Interviewer: The binder covers a patch of strands and loops on a bacterial Ig-like domain-containing protein from Enterococcus faecalis. It is a nanobody, and both chains are numbered sequentially rather than by an antibody scheme.

The target is: MKERIYYFYIILIFPISFINQERIAFAETVNTPTNEYLNQKEDKRYVEAKDSEIYAGDLWDPKDNFVSATDRTGNPIYWGNPQLSVNIYDFDPNRASLYDVRYYFKDTNINSLIQIRVKSSIEAKDS

The starting binder is: QVQLQQSGGGLVQAGGSLRLSCAASGRTSSYPQYGWFRQAPGKEREFVGGINWYSGSTTYADSVRGRFTISRDDAKATVYLQMNSLKPEDTAVYYCATVNNYSYIASEESYDIWGQGTQVTVSS

The predicted pose of the binder on its target:
Amino acid sequence: MKERIYYFYIILIFPISFINQERIAFAETVNTPTNEYLNQKEDKRYVEAKDSEIYAGDLWDPKDNFVSATDRTGNPIYWGNPQLSVNIYDFDPNRASLYDVRYYFKDTNINSLIQIRVKSSIEAKDS
Amino acid sequence: QVQLQQSGGGLVQAGGSLRLSCAASGRTSSYPQYGWFRQAPGKEREFVGGINWYSGSTTYADSVRGRFTISRDDAKATVYLQMNSLKPEDTAVYYCATVNNYSYIASEESYDIWGQGTQVTVSS
């Protein structure tokens, strides 16, 4: 490509040519650039969150239901990491109902759907 | 469908104080996170601080910690930035922003709805 040169392809720094000898080494890279096969297989990200119950009027922070998460290599990440988000849908901690809340990695389908029950705050004085 | 209307900017001498307001209108109950950002002439926009609406928890950039305070007024659906001990380096256009989820509070890419901006000028 001339201009194909910067992208590193295919060919030229690498030994090639000896089909039998390089089939063994080439089999270790199997039809793709060395890292592409491994990248497709080894995404170790996950996020875990938990269900909970609160009373209407309680304070709520998204870290209250967060349990754990890992990055692509399986290393722990904590609440506050830039890759994590929470979709709260119509969650309102001041209104009694059962709500879905979803913890997720941005731009992926890696997520944990949980439920938060907001219970009515009934004053016990008259009961 | 949320709109943000800012107010409270202006000119102040070094050491002075200002309070900026960010009034939310429309469907505000689905917008649980607010951030303040600023942009000085010739510089990139930077995070100043933010608040999680339902917890009241606040976060601040190191450059303003201890001098700036973020608060909220539930009845007015308004977020405030109280700026004390102002320095000439605080001169910038200040923006409030919000989003209908919780995302990384310090990243401007987290926010979908932005106020119009207000000028703060701190003279020596």

Designer: All structures here are modelled, and every verdict on binding is a prediction from them, not a measurement. The nanobody's CDR2 lies against the target's W60, D61 and P93, while CDR3 reaches W60, P62 and the stretch from P82 to I88. Each trial mutates the best binder so far, the reference.

Interviewer: Is N52R, in CDR2, a predicted upgrade over the starting binder?

Designer: No, a large downgrade. N52 hydrogen-bonds to the target's D61, and the variant has no reliable placement. Arginine could pair with aspartate in principle, but may be too long here.

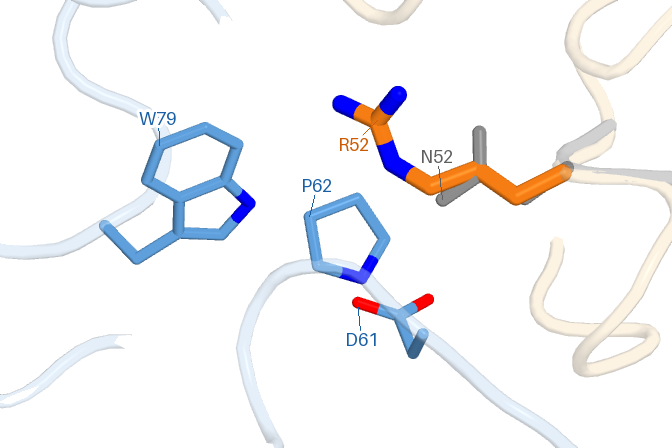
N52R near target D61, P62 and W79, with the old side chain gray, the new one orange and target residues blue. Dashes in these pictures mark polar contacts in a single prediction; only those that persist from model to model count as bonds in the text.

Interviewer: Does Y54F, also in CDR2, weaken or strengthen the modelled association?

Designer: Neither. F54 keeps the backbone hydrogen bond to the target's W60 and the contact with P93, and also rests against W60 and F91. The hydroxyl seems dispensable.

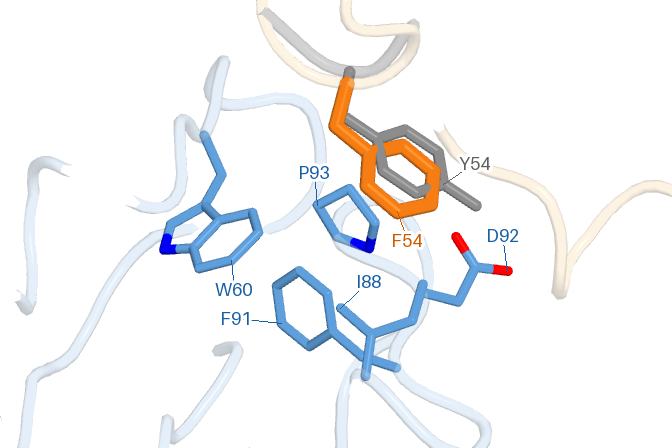
Y54F with target W60, I88, F91 and P93.

Interviewer: Is S55R predicted to bind better, worse or the same?

Designer: Much worse. S55 nestles against the target's D61, hydrogen-bonding to it and, backbone to backbone, to W60. With arginine the pose is uncertain, perhaps because this spot needs something small.

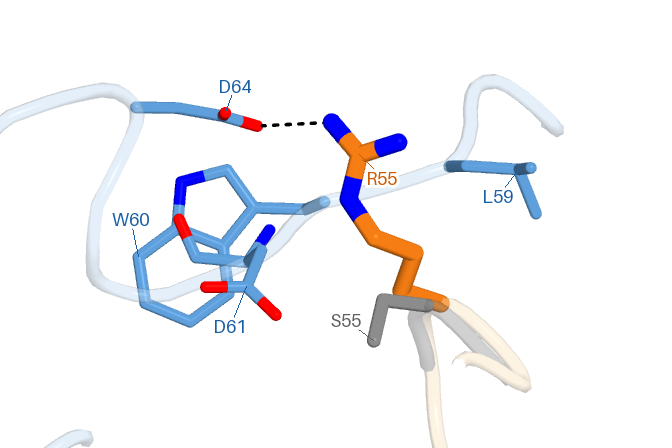
S55R with target L59, W60, D61 and D64.

Interviewer: Does P32M+Y102Q+Y104F impair predicted binding?

Designer: Yes, severely, and no dependable complex emerges. In the reference, P32 of CDR1 meets the target's I88. In CDR3, the binder's Y104 meets P82, and Y102 lies against W60, P62, V86 and I88. Polar glutamine may suit that greasy patch poorly, but the mutations can't be separated.

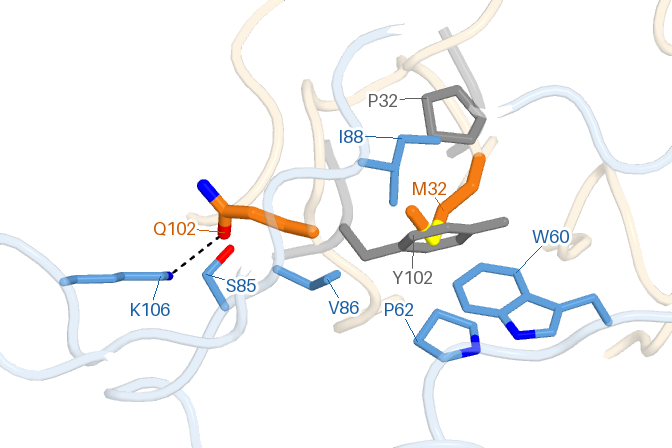
Y102Q and P32M with target W60, P62, V86 and I88.

Interviewer: Is Y102V alone a predicted upgrade?

Designer: No, a large downgrade. Valine keeps the backbone hydrogen bond to the target's V86 and still touches P62 and V86, but loses W60 and I88. The binder's N52 also loses its bond to D61. Valine is probably too short to fill the patch.

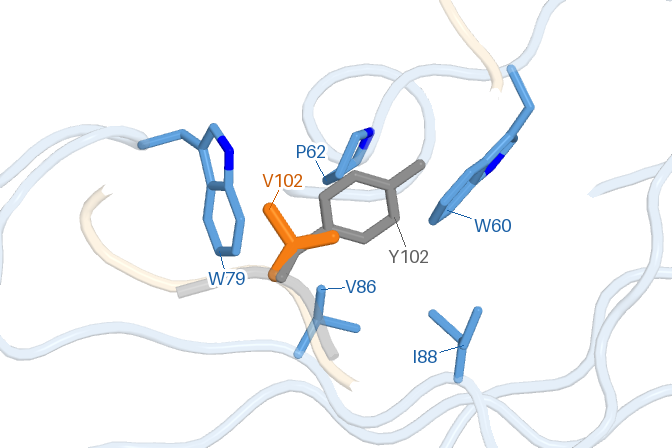
Y102V with target W60, P62, V86 and I88.

Interviewer: Does Y54F+S55T+S57V, all in CDR2, weaken or strengthen the computed association?

Designer: It weakens it greatly, leaving no trustworthy pose. Y54F alone is neutral, so suspicion falls on the branched side chains replacing S55, which bonds to the target's D61, and S57, which grazes it.

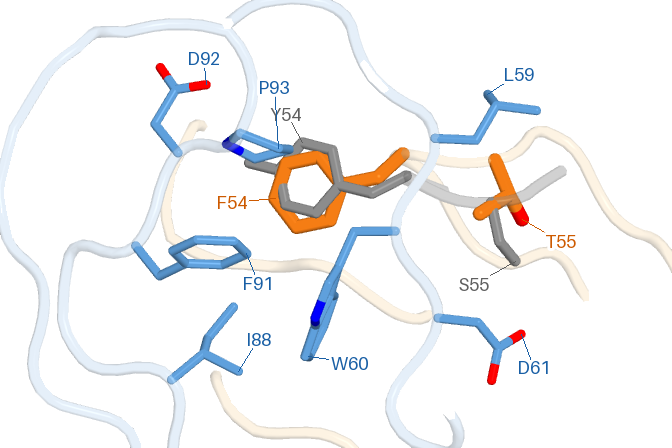
Y54F and S55T with target W60, D61, F91 and P93.

Interviewer: Is P32T+Y54F+S110N expected to be better, worse or the same?

Designer: Far worse. T32 only brushes the target's I88, where proline sits firmly. F54 holds W60 and P93, and CDR3 position 110, previously without a steady contact, gains a hydrogen bond to K106. Losing proline's fit or rigidity may outweigh that gain, though P32T isn't isolated.

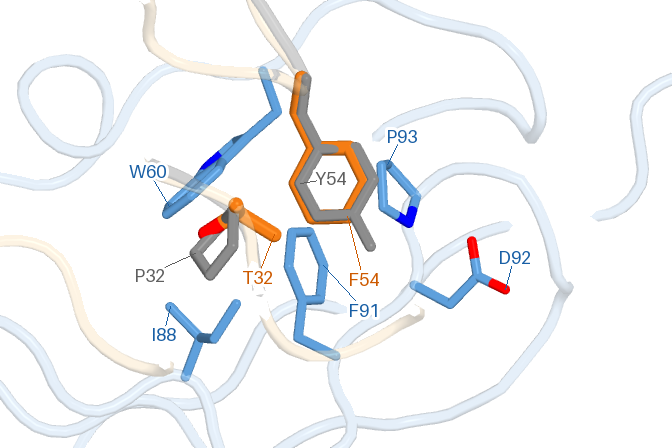
Y54F and P32T with target W60, I88, F91 and P93.

Interviewer: Does Y102F impair predicted binding?

Designer: No, it improves it and becomes the reference. Phenylalanine keeps tyrosine's contacts with the target's W60, P62, V86 and I88, and this nonpolar patch plausibly prefers a ring without a hydroxyl. The binder's Y54 gains contact with W60 and I88 and a hydrogen bond to the F91 backbone, while N101 loses its bond to the target's Y104.

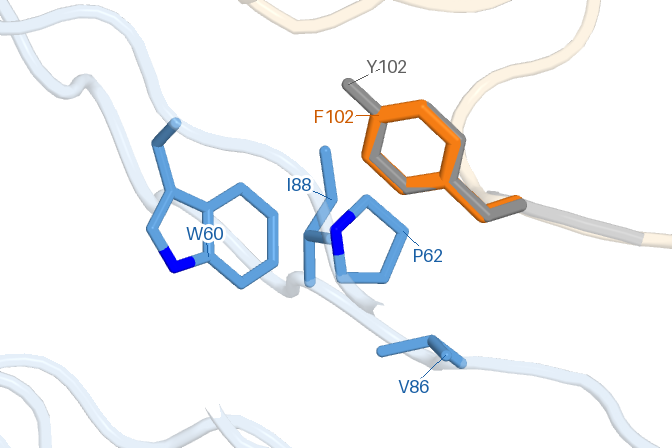
Y102F with target W60, P62, V86 and I88.

Interviewer: Is N52L+F102I+Y104N a predicted upgrade over that?

Designer: Yes, and all three carry forward. L52 trades the hydrogen bond to the target's D61 for nonpolar contact with P62. I102 gives up I88 but keeps W60, P62 and V86, and N104 still meets P82. The binder's N101 now hydrogen-bonds to the target's Y104 and N87 backbone, while Y54 lets go of I88 and F91. Snugger packing around P62 may help, but no single mutation can take the credit.

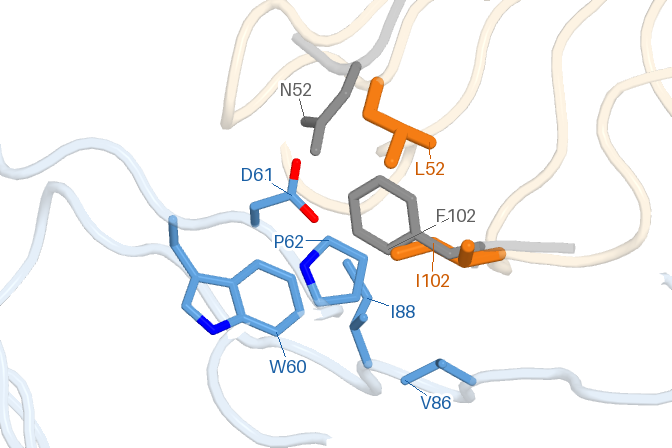
F102I and N52L with target W60, D61, P62, V86 and I88.

Interviewer: Does S29Y+Y54V+S103V weaken or strengthen the modelled association?

Designer: It weakens it sharply, and the binder can't be placed with confidence. In the reference, S29 of CDR1 skims the target's F91, Y54 lies against W60 and P93, and S103 hydrogen-bonds to S85. Valine supplies neither a ring nor a hydroxyl, and either loss could matter.

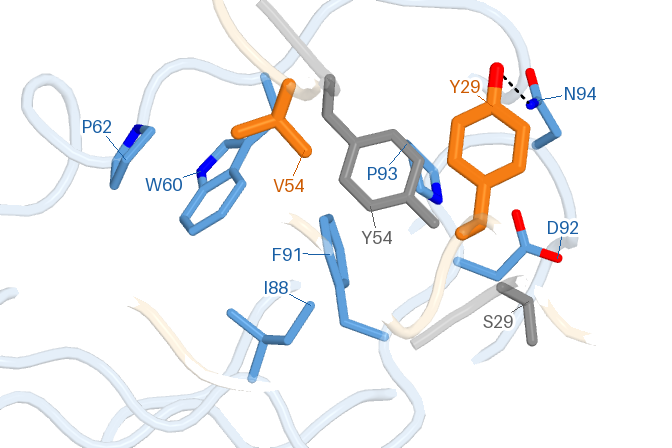
Y54V and S29Y with target W60, I88, F91 and P93.

Interviewer: Is L52V+Y54K+S55Q predicted to be better, worse or the same?

Designer: Much worse, with an unresolved pose. It shortens the side chain meeting the target's P62, puts a charge where a ring meets W60, and enlarges the residue beside D61. Any of these could be responsible.

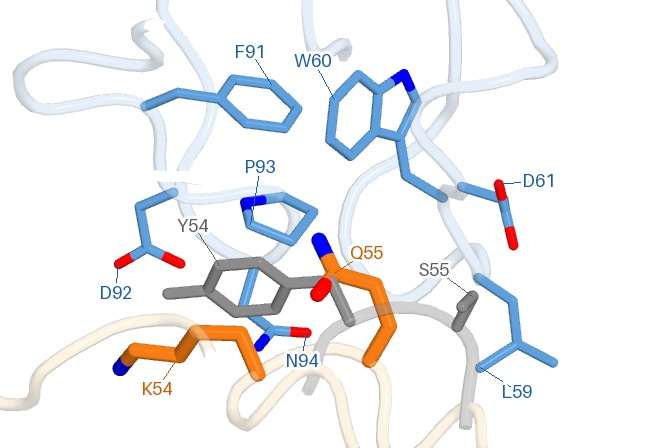
Y54K and S55Q with target W60, D61, F91 and P93.

Interviewer: Does P32I+Y54L+N104L impair computed binding?

Designer: Yes, heavily. The reference touches the target's I88, W60, P93 and P82 through these positions, whereas the variant finds no credible arrangement. Hydrophobicity alone seems insufficient, so shape probably counts.

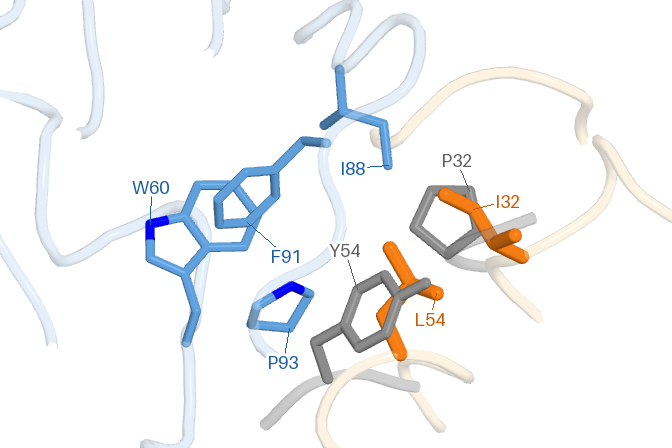
Y54L and P32I with target W60, I88, F91 and P93.

Interviewer: Is Y54F a predicted upgrade on the current reference?

Designer: No, a sideways move, so tyrosine stays. Both rings lie against the target's W60 and P93 with the backbone bond intact, again suggesting that the hydroxyl adds little.

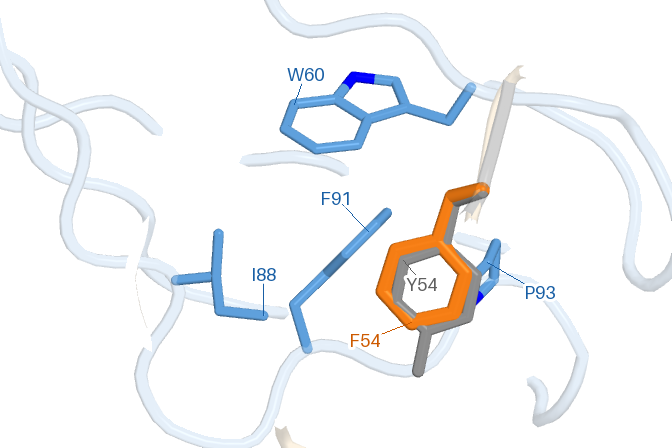
Y54F with target W60, I88, F91 and P93.

Interviewer: Does S29W+Y54E+N104I weaken or strengthen the predicted association?

Designer: It weakens it greatly, and the new contacts are uncertain. Glutamate replaces the ring against the target's W60 and P93, bringing negative charge near D61. That looks unfavorable, though tryptophan near F91 or isoleucine near P82 could also contribute.

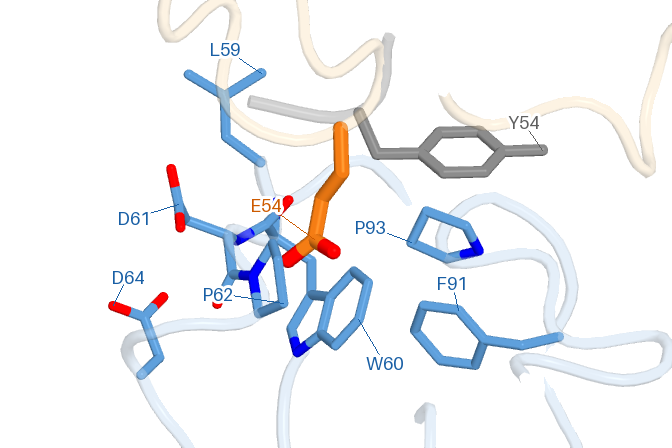
Y54E, laid onto the reference's pose, with target W60, D61, D64 and P93.

Interviewer: Is P32A+Y54F+N104D expected to be better, worse or the same?

Designer: Worse. A32 still meets the target's I88, F54 meets W60 and P93, and D104 meets P82, so the contacts don't explain it. Since Y54F alone is neutral, the lost proline or the added charge is the likelier cause.

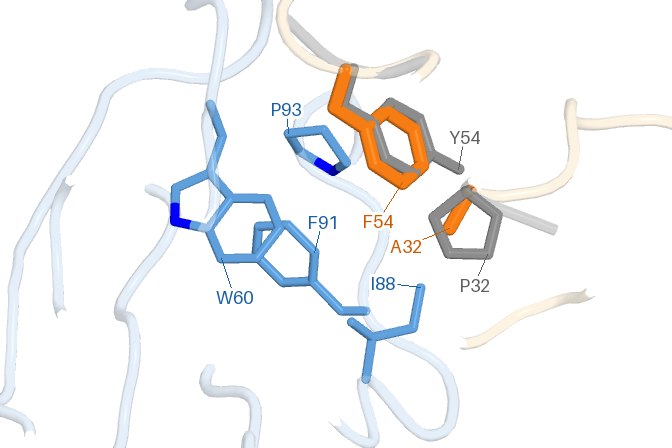
Y54F and P32A with target W60, I88, F91 and P93.

Interviewer: Does N101Y, in CDR3, impair predicted binding?

Designer: No, it stays about level, and N101 is kept. Tyrosine exchanges the hydrogen bonds to the target's N87 and Y104 for a hydrogen bond and packing with K106. The binder's S103 settles against S85, while S55 loses its bond to D61. Gains and losses apparently cancel.

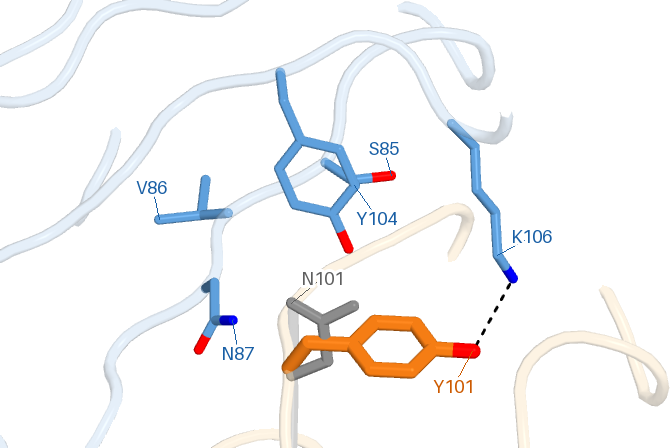
N101Y with target S85, N87, Y104 and K106.

Interviewer: Is S29A+S30V+I102V a predicted upgrade?

Designer: No, a large downgrade. The CDR1 serines lose their faint contacts along the target's I88 to F91. V102 keeps P62 and V86 but no longer reaches W60. That echoes Y102V and points to valine's short reach, although the serine mutations may share the blame.

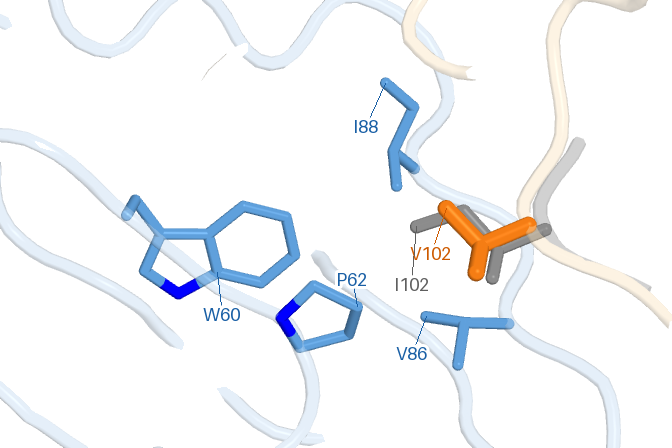
I102V with target W60, P62, V86 and I88.

Interviewer: Does S57A weaken or strengthen the modelled association?

Designer: It weakens it. Serine and alanine both just graze the target's D61, so the contacts offer no explanation.

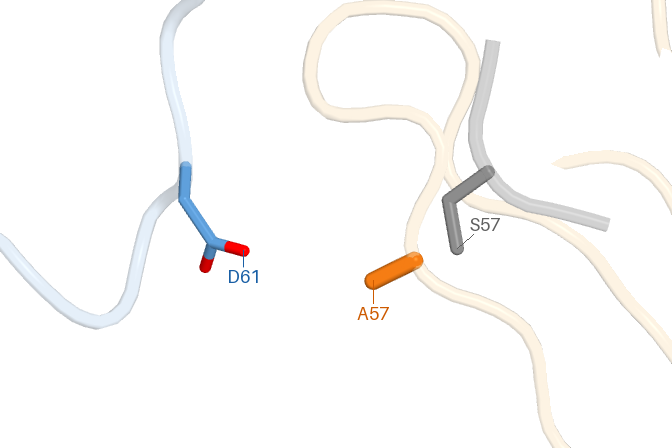
S57A with target D61.

Interviewer: Which design comes out best overall?

Designer: The one carrying N52L+Y102I+Y104N, with position 102 changed by way of phenylalanine. It is predicted to bind far better than the start, and its modelled interface is confident.

Its sequence is: QVQLQQSGGGLVQAGGSLRLSCAASGRTSSYPQYGWFRQAPGKEREFVGGILWYSGSTTYADSVRGRFTISRDDAKATVYLQMNSLKPEDTAVYYCATVNNISNIASEESYDIWGQGTQVTVSS

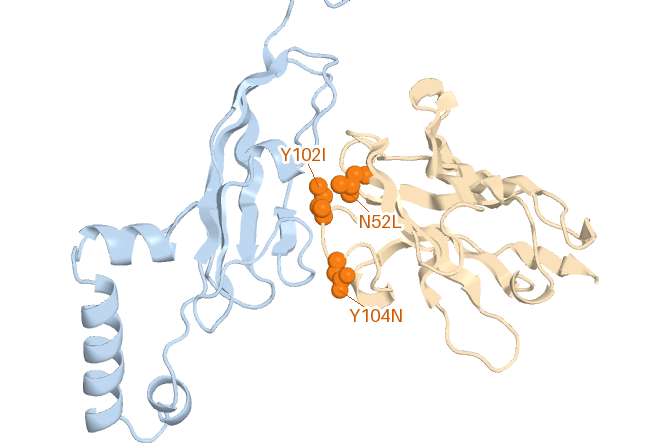
The whole final complex, with the target pale blue, the binder pale orange and side chains that differ from the start as orange spheres.

Interviewer: What does this target want from a binder?

Designer: The predictions favor nonpolar coverage of the target's W60, P62 and V86, anchored by backbone hydrogen bonds from binder positions 54 and 55 to W60, and from 102 to V86. Position 102 does best with a hydrophobic side chain that reaches W60, such as phenylalanine or isoleucine. Position 54 favors an aromatic ring, tyrosine or phenylalanine, and leucine at 52 fits against P62.

Around that core, the best design keeps P32 against the target's I88, small serines at 55 and 57 beside D61, S103 bonded to S85, and N104 against P82. Position 101 accepts asparagine or tyrosine.

The predictions argue against arginine at 52 or 55, valine at 102 and alanine at 57. Replacing P32 or the ring at 54 also looks risky, though that evidence comes only from combined mutations.